User: The target is a DUF3718 domain-containing protein from Pseudidiomarina aestuarii: MMKWLIRITLSIIIGSSGYHIPSQAQQLGVQNVSADTALAICSFIRTNDTRALKQKLQYERKRLRDIYTSVRCNNLSLIQFALRHNAHDVGRFLAISANPDSVMQAGDMEWAKLNNLLDTPTGNVLRERMTCVRKSRVNGAEESCSQLFRNNDSRTENTLSFRR

The starting design is a 79-residue minibinder: QKEEKLISLIFKMAQNKKNFQEFKNFVKKEAPDDKELQKIVKELKKSAKNGPSMKAFKKFLKKTEGKKFLKLFEKWIME

Modelled complex:
């Protein structure tokens, strides 16, 4: 390994010192999220690692709602990125947990439809949740949507109950 | 710091068989003529479990081939 590492270091020293991590964070509209944290979030979604994603958010003391609109992965929302990579364990977690207004503002339903990704484990959860949210807002009965995901929870995860 | 966080992500990827195989194939696709880099990627899983200290890997990542490795890893993540 070390045998191949003979290189002219002068130009690399300047380049390596000038890594543009701040430019990635600046391009993503860094609003309480460092470039390193954004890369880690995208990495855990890319690799379908829901546990690592949850642990990273906990370590940073962030909720998904705090970072959903400020972190973009390849210029995609977190749900779109999960769908693109068939990361359905993470994708279902994102579809259940993301703020519905952020999901609508990102256009995640339309993006998934245009890319033929609604008929996937993540897409089905996304569609069911957002259909319920829209019906609840028209009818003024938002509590039914949390029950939908309560039934899908096998008592192992955070059961979201808005009834009380 | 930054390098340690990237190394942690690299080793976590290398421990997952599916993700490691995908990254290995990605490197073959993106750098078909760079046999040294392809060999380094093949050895990554072994290095992650039994391999040199974190310091030795940090040293590699600061060299030319190591920087190329990092660029491909970040590209693969964001692909």
């Amino acid at each position: 390994m070390m045998k191949w590492l003979i290189r002219i270091t002068l130009s690399i020293i300047i380049g390596s010192s000038g890594y543009h991590i701040p430019s990635q964070a600046q391009q993503l509209g860094v609003q309480n999220v460092s470039a390193d944290t954004a890369l880690a979030i995208c990495s855990f979604i890319r690799t379908n690692d829901t546990r690592a994603l949850k642990q990273k958010l906990q370590y940073e003391r962030k909720r998904l709602r705090d970072i959903y609109t400020s972190v973009r992965c390849n210029n995609l929302s977190l749900i779109q990125f999960a769908l693109r990579h068939n990361a359905h364990d993470v994708g279902r977690f994102l579809a259940i947990s993301a703020n519905p207004d952020s999901v609508m503002q990102a256009g995640d339903m339309e993006w998934a439809k245009l890319n033929n990704l609604l008929d996937t484990p993540t897409g089905n959860v996304l569609r069911e949740r957002m259909t319920c949210v829209r019906k609840s807002r028209v009818n003024g009965a938002e509590e039914s949507c949390s029950q939908l995901f309560r039934n899908n929870d096998s008592r192992t995860e955070n059961t979201l109950s808005f009834r009380r | 710091q930054k390098e340690e966080k990237l190394i942690s992500l690299i080793f976590k990827m290398a421990q997952n068989k599916k993700n490691f195989q995908e990254f290995k194939n990605f490197v073959k696709k993106e750098a078909p003529d760079d046999k040294e880099l392809q060999k380094i990627v093949k050895e990554l899983k072994k290095s992650a479990k039994n391999g040199p200290s974190m310091k030795a890997f940090k040293k590699f990542l600061k060299k030319t081939e190591g920087k190329k490795f990092l660029k491909l890893f970040e590209k693969w993540i964001m692909e």

Where does it sit on the target?

Model: On a mostly helical site spanning target residues Asp36 to Ala52, along with Cys73 and Asn74 in a loop and a helix carrying Phe81, Arg84 and His85. The binder mainly uses its first helix and the end of its fifth, plus Asn19 in the second. All the structures and binding outcomes here are computed, not measured.

User: The first mutant carries Gln1Ser and Glu74Ile. The binder's Gln1 has no steady contact, and its Glu74, in helix 5, rests against target Leu39. Do the predictions make the pair worth keeping?

Model: Yes, predicted binding improves, and this becomes the best design so far. The binder shifts, Ile74 packs on target Pro22, and binder Met78 stops packing on target Asn74. Ser1 makes no steady contact. A nonpolar side chain may suit these surroundings better than an acid, though neither change is tested alone.

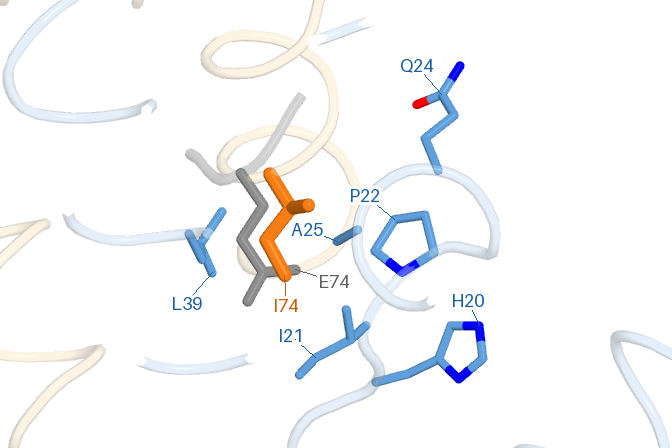
Glu74Ile near target Pro22 and Leu39, with the old side chain gray, the new one orange and target residues blue. In every panel, a dashed line is a polar contact in that particular model; a bond that most other predictions lack is treated as absent in the text.

User: Binder Lys12, in helix 1, packs on target Phe44 and forms a salt bridge with Asp49. With Lys12Arg, would modelled binding get stronger?

Model: Yes, it is predicted to get much stronger, so Arg12 is carried forward. In a shifted pose, it keeps the bridge to target Asp49 and packs on Ala52 instead of Phe44. Arginine's longer reach and flat guanidinium group, which can offer a carboxylate two hydrogen bonds, probably suit this pairing.

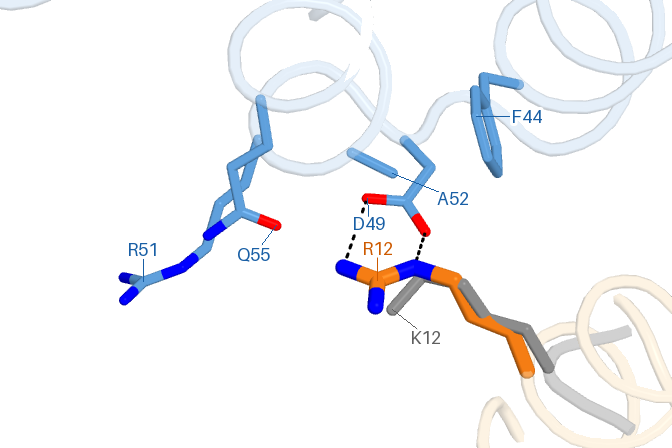
Lys12Arg with target Phe44, Asp49 and Ala52.

User: Binder Arg12 bridges to target Asp49, and binder Glu22, in helix 2, to target Arg46. Tell me whether Arg12Glu with Glu22Asn is predicted to bind better or worse than the best design so far.

Model: Far worse, with no reliable pose predicted. Glu12 would face target Asp49 with a like charge, and neutral Asn22 cannot form a salt bridge. Either could be responsible.

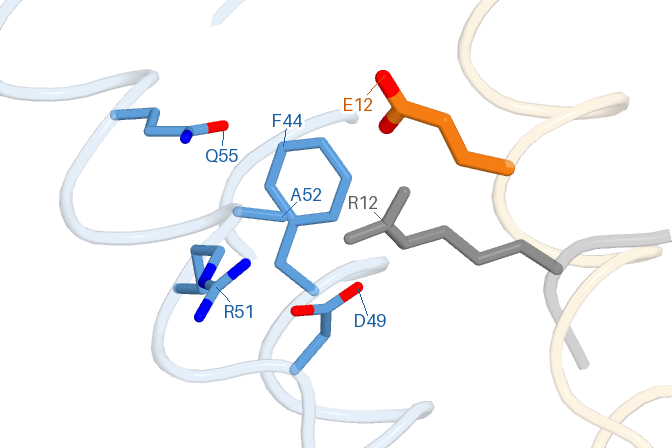
Arg12Glu with target Phe44, Asp49 and Arg51.

User: Binder Asn19 packs on target Thr47 and hydrogen-bonds to its backbone, while Lys67, in helix 5, touches target Met2. Would Asn19Tyr with Lys67Trp be worth adopting?

Model: No, predicted binding declines sharply. Tyr19 keeps both interactions with target Thr47, and Trp67 packs on target Trp4. But the binder moves, its Arg12 leaves target Ala52, and its Lys5 comes close to the like charge of target Lys56. The larger rings may be seating it less well.

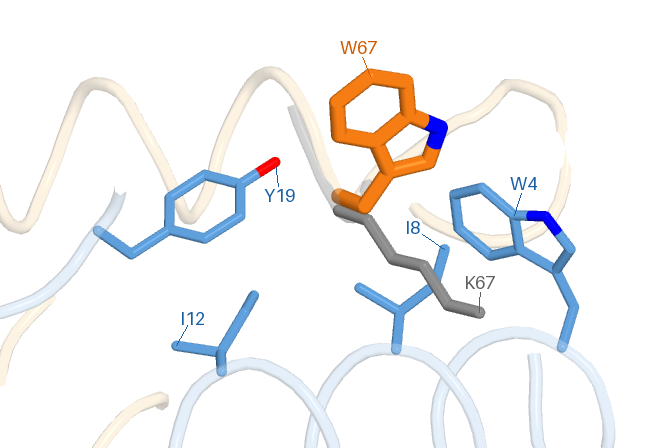
Lys67Trp near target Trp4 and Ile8, with the old binder laid onto the new pose.

User: Binder Lys71, in helix 5, has no steady target contact. Would Lys71Asp strengthen modelled binding?

Model: No, it is expected to stay about the same, so Lys71 remains. Asp71 finds no steady partner either, which probably explains why reversing the charge matters so little.

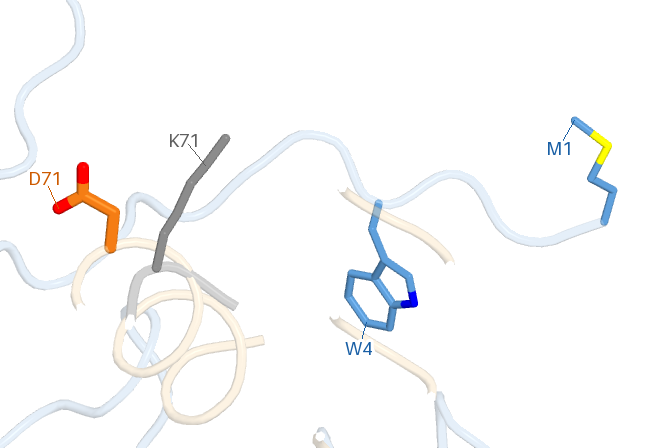
Lys71Asp with target Met1 and Trp4.

User: Binder Ile77, in helix 5, packs on target Cys42 and Ser43, and Glu22 pairs with target Arg46. Does Glu22Trp with Ile77Asp come out better or worse?

Model: Far worse in the prediction, which cannot place the binder with confidence. Trp22 gives up the salt bridge, and Asp77 brings a charge to a packing position, where shedding water is costly. Both are plausible causes.

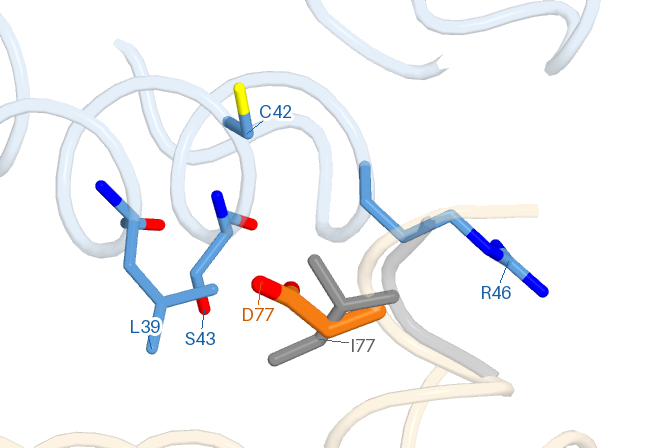
Ile77Asp with target Cys42, Ser43 and Arg46, the mutant laid onto the earlier design's pose.

User: The binder ends in Glu79, which has backbone hydrogen bonds with target Asn74 and Arg84. Is Glu79Asp worth keeping?

Model: Not especially; predicted binding barely changes, and Glu79 stays. Asp79 keeps both hydrogen bonds despite a shift in pose, so a shorter acid seems to serve equally well.

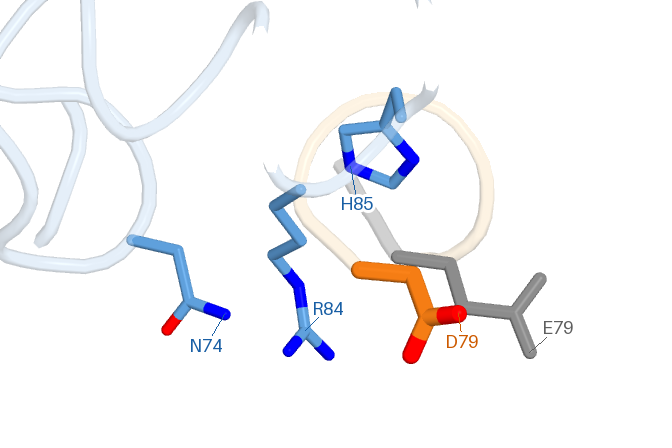
Glu79Asp with target Asn74, Arg84 and His85.

User: Binder Leu61, in helix 4, has no steady target contact, while Ile77 lies against target Cys42 and Ser43. Would Leu61Asp with Ile77Phe bind more strongly in the model?

Model: No, it is predicted to weaken greatly, and no dependable pose emerges. Phenylalanine may be too bulky against the target helix. Alternatively, Asp61 may destabilize the binder's own fold, since replacing a helical leucine with an acid can do harm without touching the target.

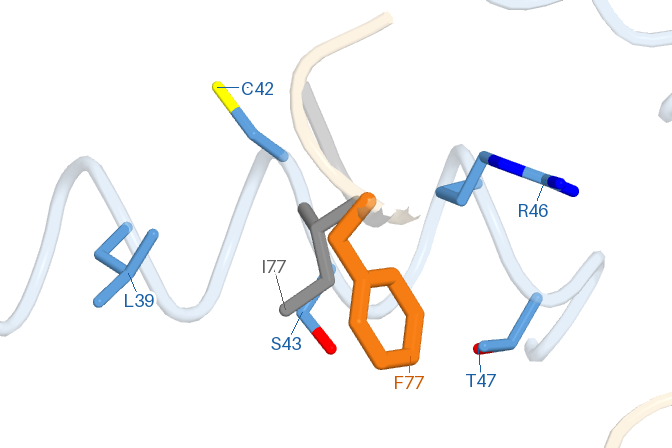
Ile77Phe with target Cys42, Ser43 and Arg46, the mutant laid onto the earlier design's pose.

User: Back to binder Glu79 and its backbone hydrogen bonds with target Asn74 and Arg84. Is Glu79Tyr better or worse than the best design so far?

Model: Predicted binding is far worse. The pose shifts, and both bonds give way to a backbone hydrogen bond with target His85. Since aspartate is tolerated, the position seems to prefer an acid to a bulky neutral ring, perhaps because target arginines lie nearby.

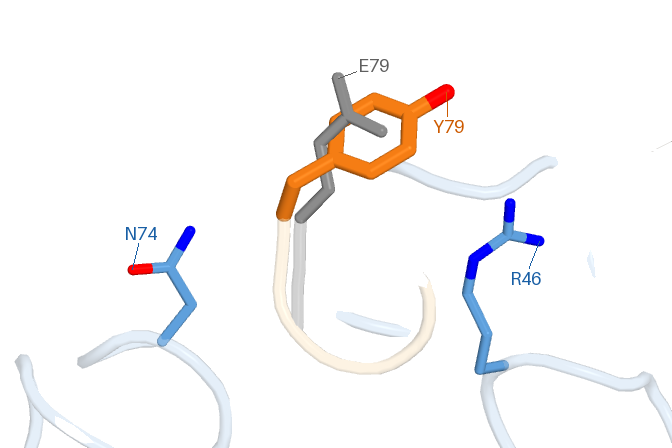
Glu79Tyr with target Arg46 and Asn74, the old binder laid onto the new pose.

User: Binder Arg12 pairs with target Asp49 and packs on Ala52. Would the predictions support keeping Arg12Phe?

Model: No, computed binding drops steeply. Phe12 packs on target Phe44 and Ala52 but cannot form the salt bridge. The binder shifts, its Leu9 and Met13 gaining contacts with target Leu39 and Ser43. Meanwhile its Lys5 loses a bridge to target Asp36, and its Asn19 and Trp76 lose a hydrogen bond and packing, respectively, with target Thr47. The new packing apparently cannot replace the charge pair and the seating that goes with it.

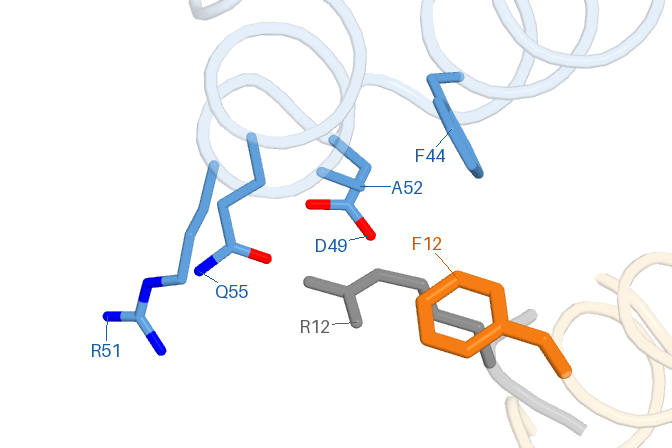
Arg12Phe with target Phe44, Asp49 and Ala52.

User: Binder Leu9, in helix 1, nestles against target Ala40, Ser43 and Phe44. Lys68, in helix 5, has no steady contact. With Leu9Phe and Lys68Ile, would predicted binding get stronger?

Model: No, it is expected to be much weaker, and the binder's placement becomes uncertain. A rigid ring may not fit where leucine does, though Ile68 could also contribute.

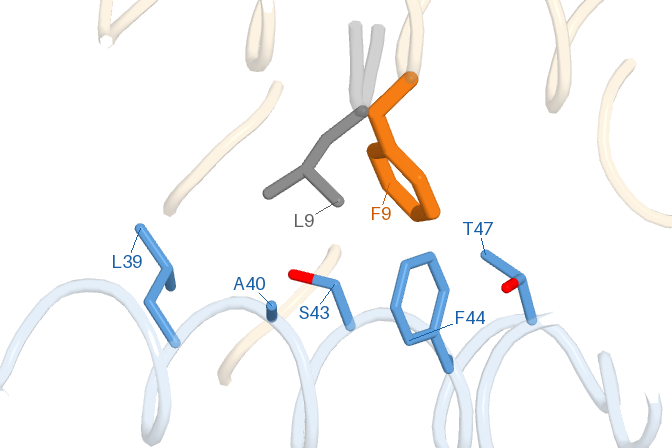
Leu9Phe with target Ala40, Ser43 and Phe44.

User: Binder Lys2, in helix 1, only grazes target Asp36. Trp76, in helix 5, packs on target Arg46 and Thr47 and has a backbone hydrogen bond with Arg46. Is Lys2Tyr with Trp76Glu better or worse?

Model: Far worse, by prediction, with no trustworthy pose. Losing tryptophan's broad packing surface is the likelier cause, even though glutamate might seem a natural partner for arginine. The effect of Tyr2 cannot be separated out.

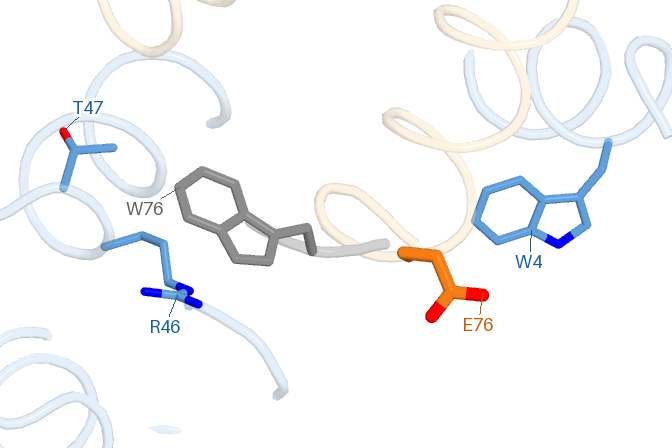
Trp76Glu with target Arg46 and Thr47, the mutant laid onto the earlier design's pose.

User: What about Arg12Gln with Leu70Phe? Binder Arg12 contacts target Asp49 and Ala52, and Leu70, in helix 5, has no steady partner. Is that worth adopting?

Model: No, predicted binding falls a long way, and the binder takes a different pose. Gln12 packs on target Phe44 without a salt bridge, while Phe70 meets target Tyr19, Ile21 and Pro22. The result fits a need for positive charge at position 12, although Phe70 may also draw the binder out of place.

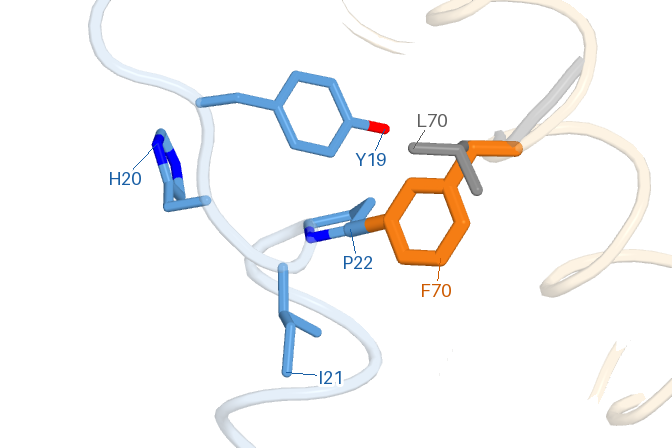
Leu70Phe with target Tyr19, Ile21 and Pro22, the old binder laid onto the new pose.

User: Take binder Lys71 again, with no steady contact. Would Lys71Ala make modelled binding stronger?

Model: No, it is predicted to stay about level, and the change is not kept. The pose shifts, but Ala71 has no steady contact either. With lysine, aspartate and alanine all alike, this side chain seems to contribute little.

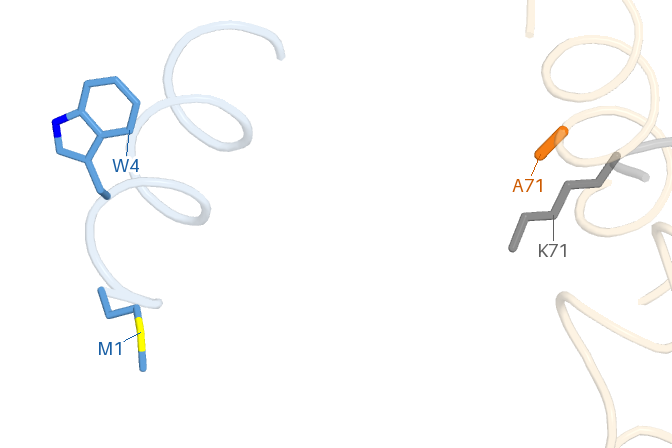
Lys71Ala with target Met1 and Trp4.

User: In the best design so far, binder Ile74 just brushes target Leu39. Does Ile74Met leave predicted binding better or worse?

Model: Neither; the two look about equal in the model, so Ile74 stays. Met74 packs on target Leu39 and, as the pose shifts, binder Glu79 gains a salt bridge with target Arg46. The contacts do not explain why this brings no gain.

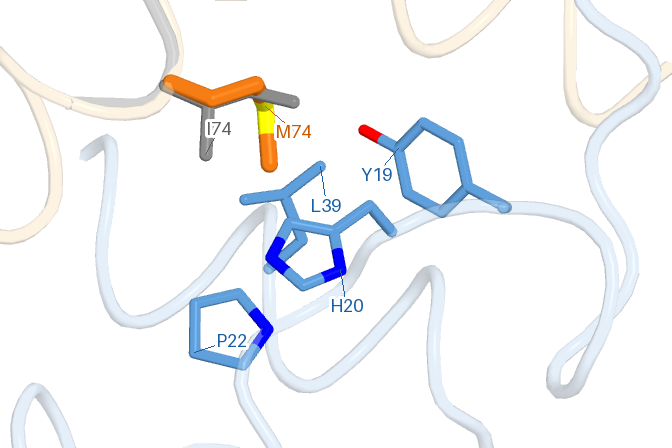
Ile74Met with target Pro22 and Leu39, the old binder laid onto the new pose.

User: Binder Lys2 lightly touches target Asp36, and Lys63, in a loop, has no steady contact. Would Lys2Glu with Lys63Glu be worth keeping?

Model: No, predicted binding declines. The pose shifts, with Glu2 close to the like charge of target Asp36 and Glu63 still without a steady partner. Repulsion is a reasonable explanation, though the two changes also make the whole binder less positive.

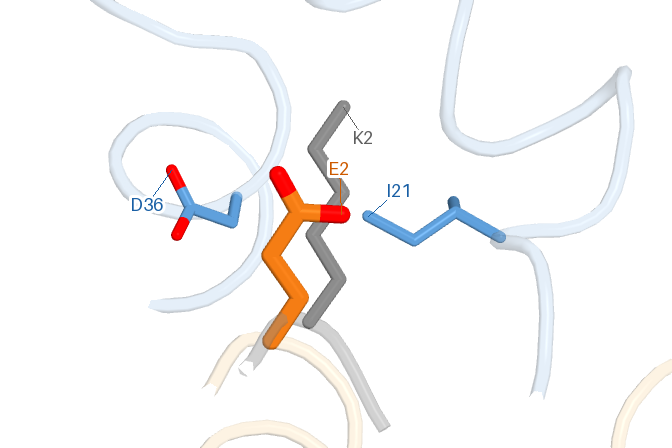
Lys2Glu with target Ile21 and Asp36, the old binder laid onto the new pose.

User: Binder Met78, at the end of helix 5, packs on target Cys42 and Cys73 and has a backbone hydrogen bond with target Asn74. Would Met78Arg strengthen predicted binding?

Model: No, it is expected to weaken considerably. In a shifted pose, Arg78 keeps the hydrogen bond but loses the packing on both cysteines. This patch probably wants a nonpolar side chain.

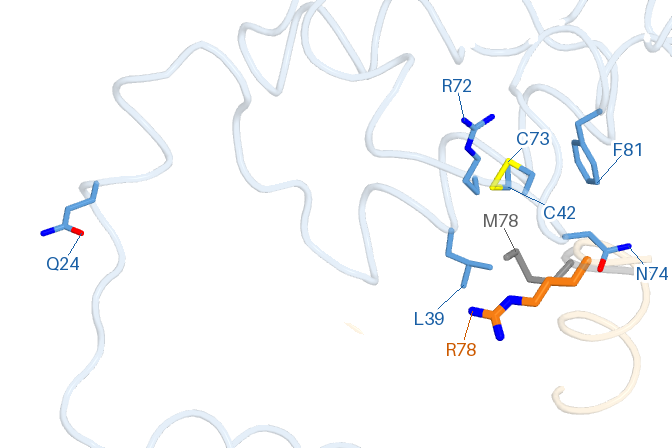
Met78Arg with target Cys42, Cys73 and Asn74.

User: Binder Leu70 has no steady contact, and Met78 lies on those two target cysteines. Is Leu70Ile with Met78Phe better or worse than the best design so far?

Model: Better in the prediction, and both changes are kept. Ile70 makes no steady contact, while Phe78 retains the backbone hydrogen bond and packs on target Leu39, Cys42, Cys73, Asn74 and Phe81. As the pose shifts, binder Leu9 gains target Leu39, binder Arg12 leaves target Ala52, and binder Glu79 loses its bond with target Asn74. The ring likely fills this patch more fully than methionine, though a contribution from Ile70 cannot be excluded.

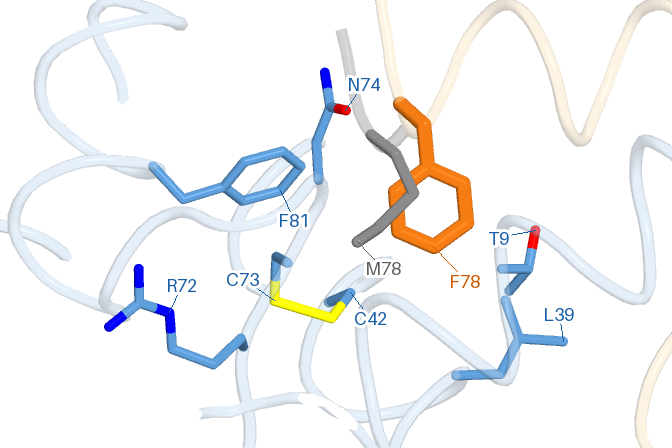
Met78Phe with target Leu39, Cys42, Cys73, Asn74 and Phe81.

User: Which design is best overall?

Model: That last mutant, which carries Gln1Ser, Lys12Arg, Leu70Ile, Glu74Ile and Met78Phe. It is predicted to bind far better than the start, with a confidently modelled interface.

Its sequence is: SKEEKLISLIFRMAQNKKNFQEFKNFVKKEAPDDKELQKIVKELKKSAKNGPSMKAFKKFLKKTEGKKFIKLFIKWIFE

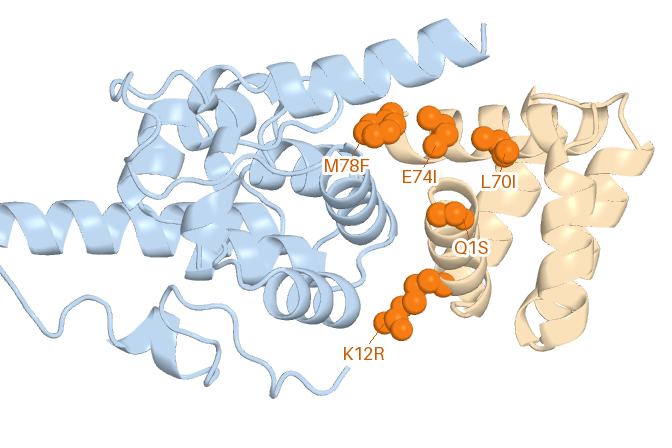
The whole final complex, with the target pale blue, the binder pale orange and the side chains that differ from the start as orange spheres.

User: So what does this target want from a binder?

Model: The predictions favor nonpolar packing flanked by matched charges. The clearest preference is arginine at binder position 12, facing target Asp49. Binder Lys5 pairs with target Asp36, and binder Glu22 and Glu79 with target Arg46; aspartate also does as well at 79 in the design where it is tried. Binder Asn19 hydrogen-bonds to the backbone of target Thr47.

For packing, they favor phenylalanine at 78, against target Leu39, Cys42, Cys73 and Phe81, and isoleucine or methionine at 74, beside target Leu39. They also favor keeping binder Leu9, Trp76 and Ile77 along the target helix from Leu39 to Thr47, though those three are only changed in pairs with other residues. Position 71 looks free to vary.

The predictions argue against losing the positive charge at 12, arginine at 78 and tyrosine at 79. More tentatively, they argue against acids at 2, 76 and 77, giving up Glu22, and extra bulk at 9 and 77.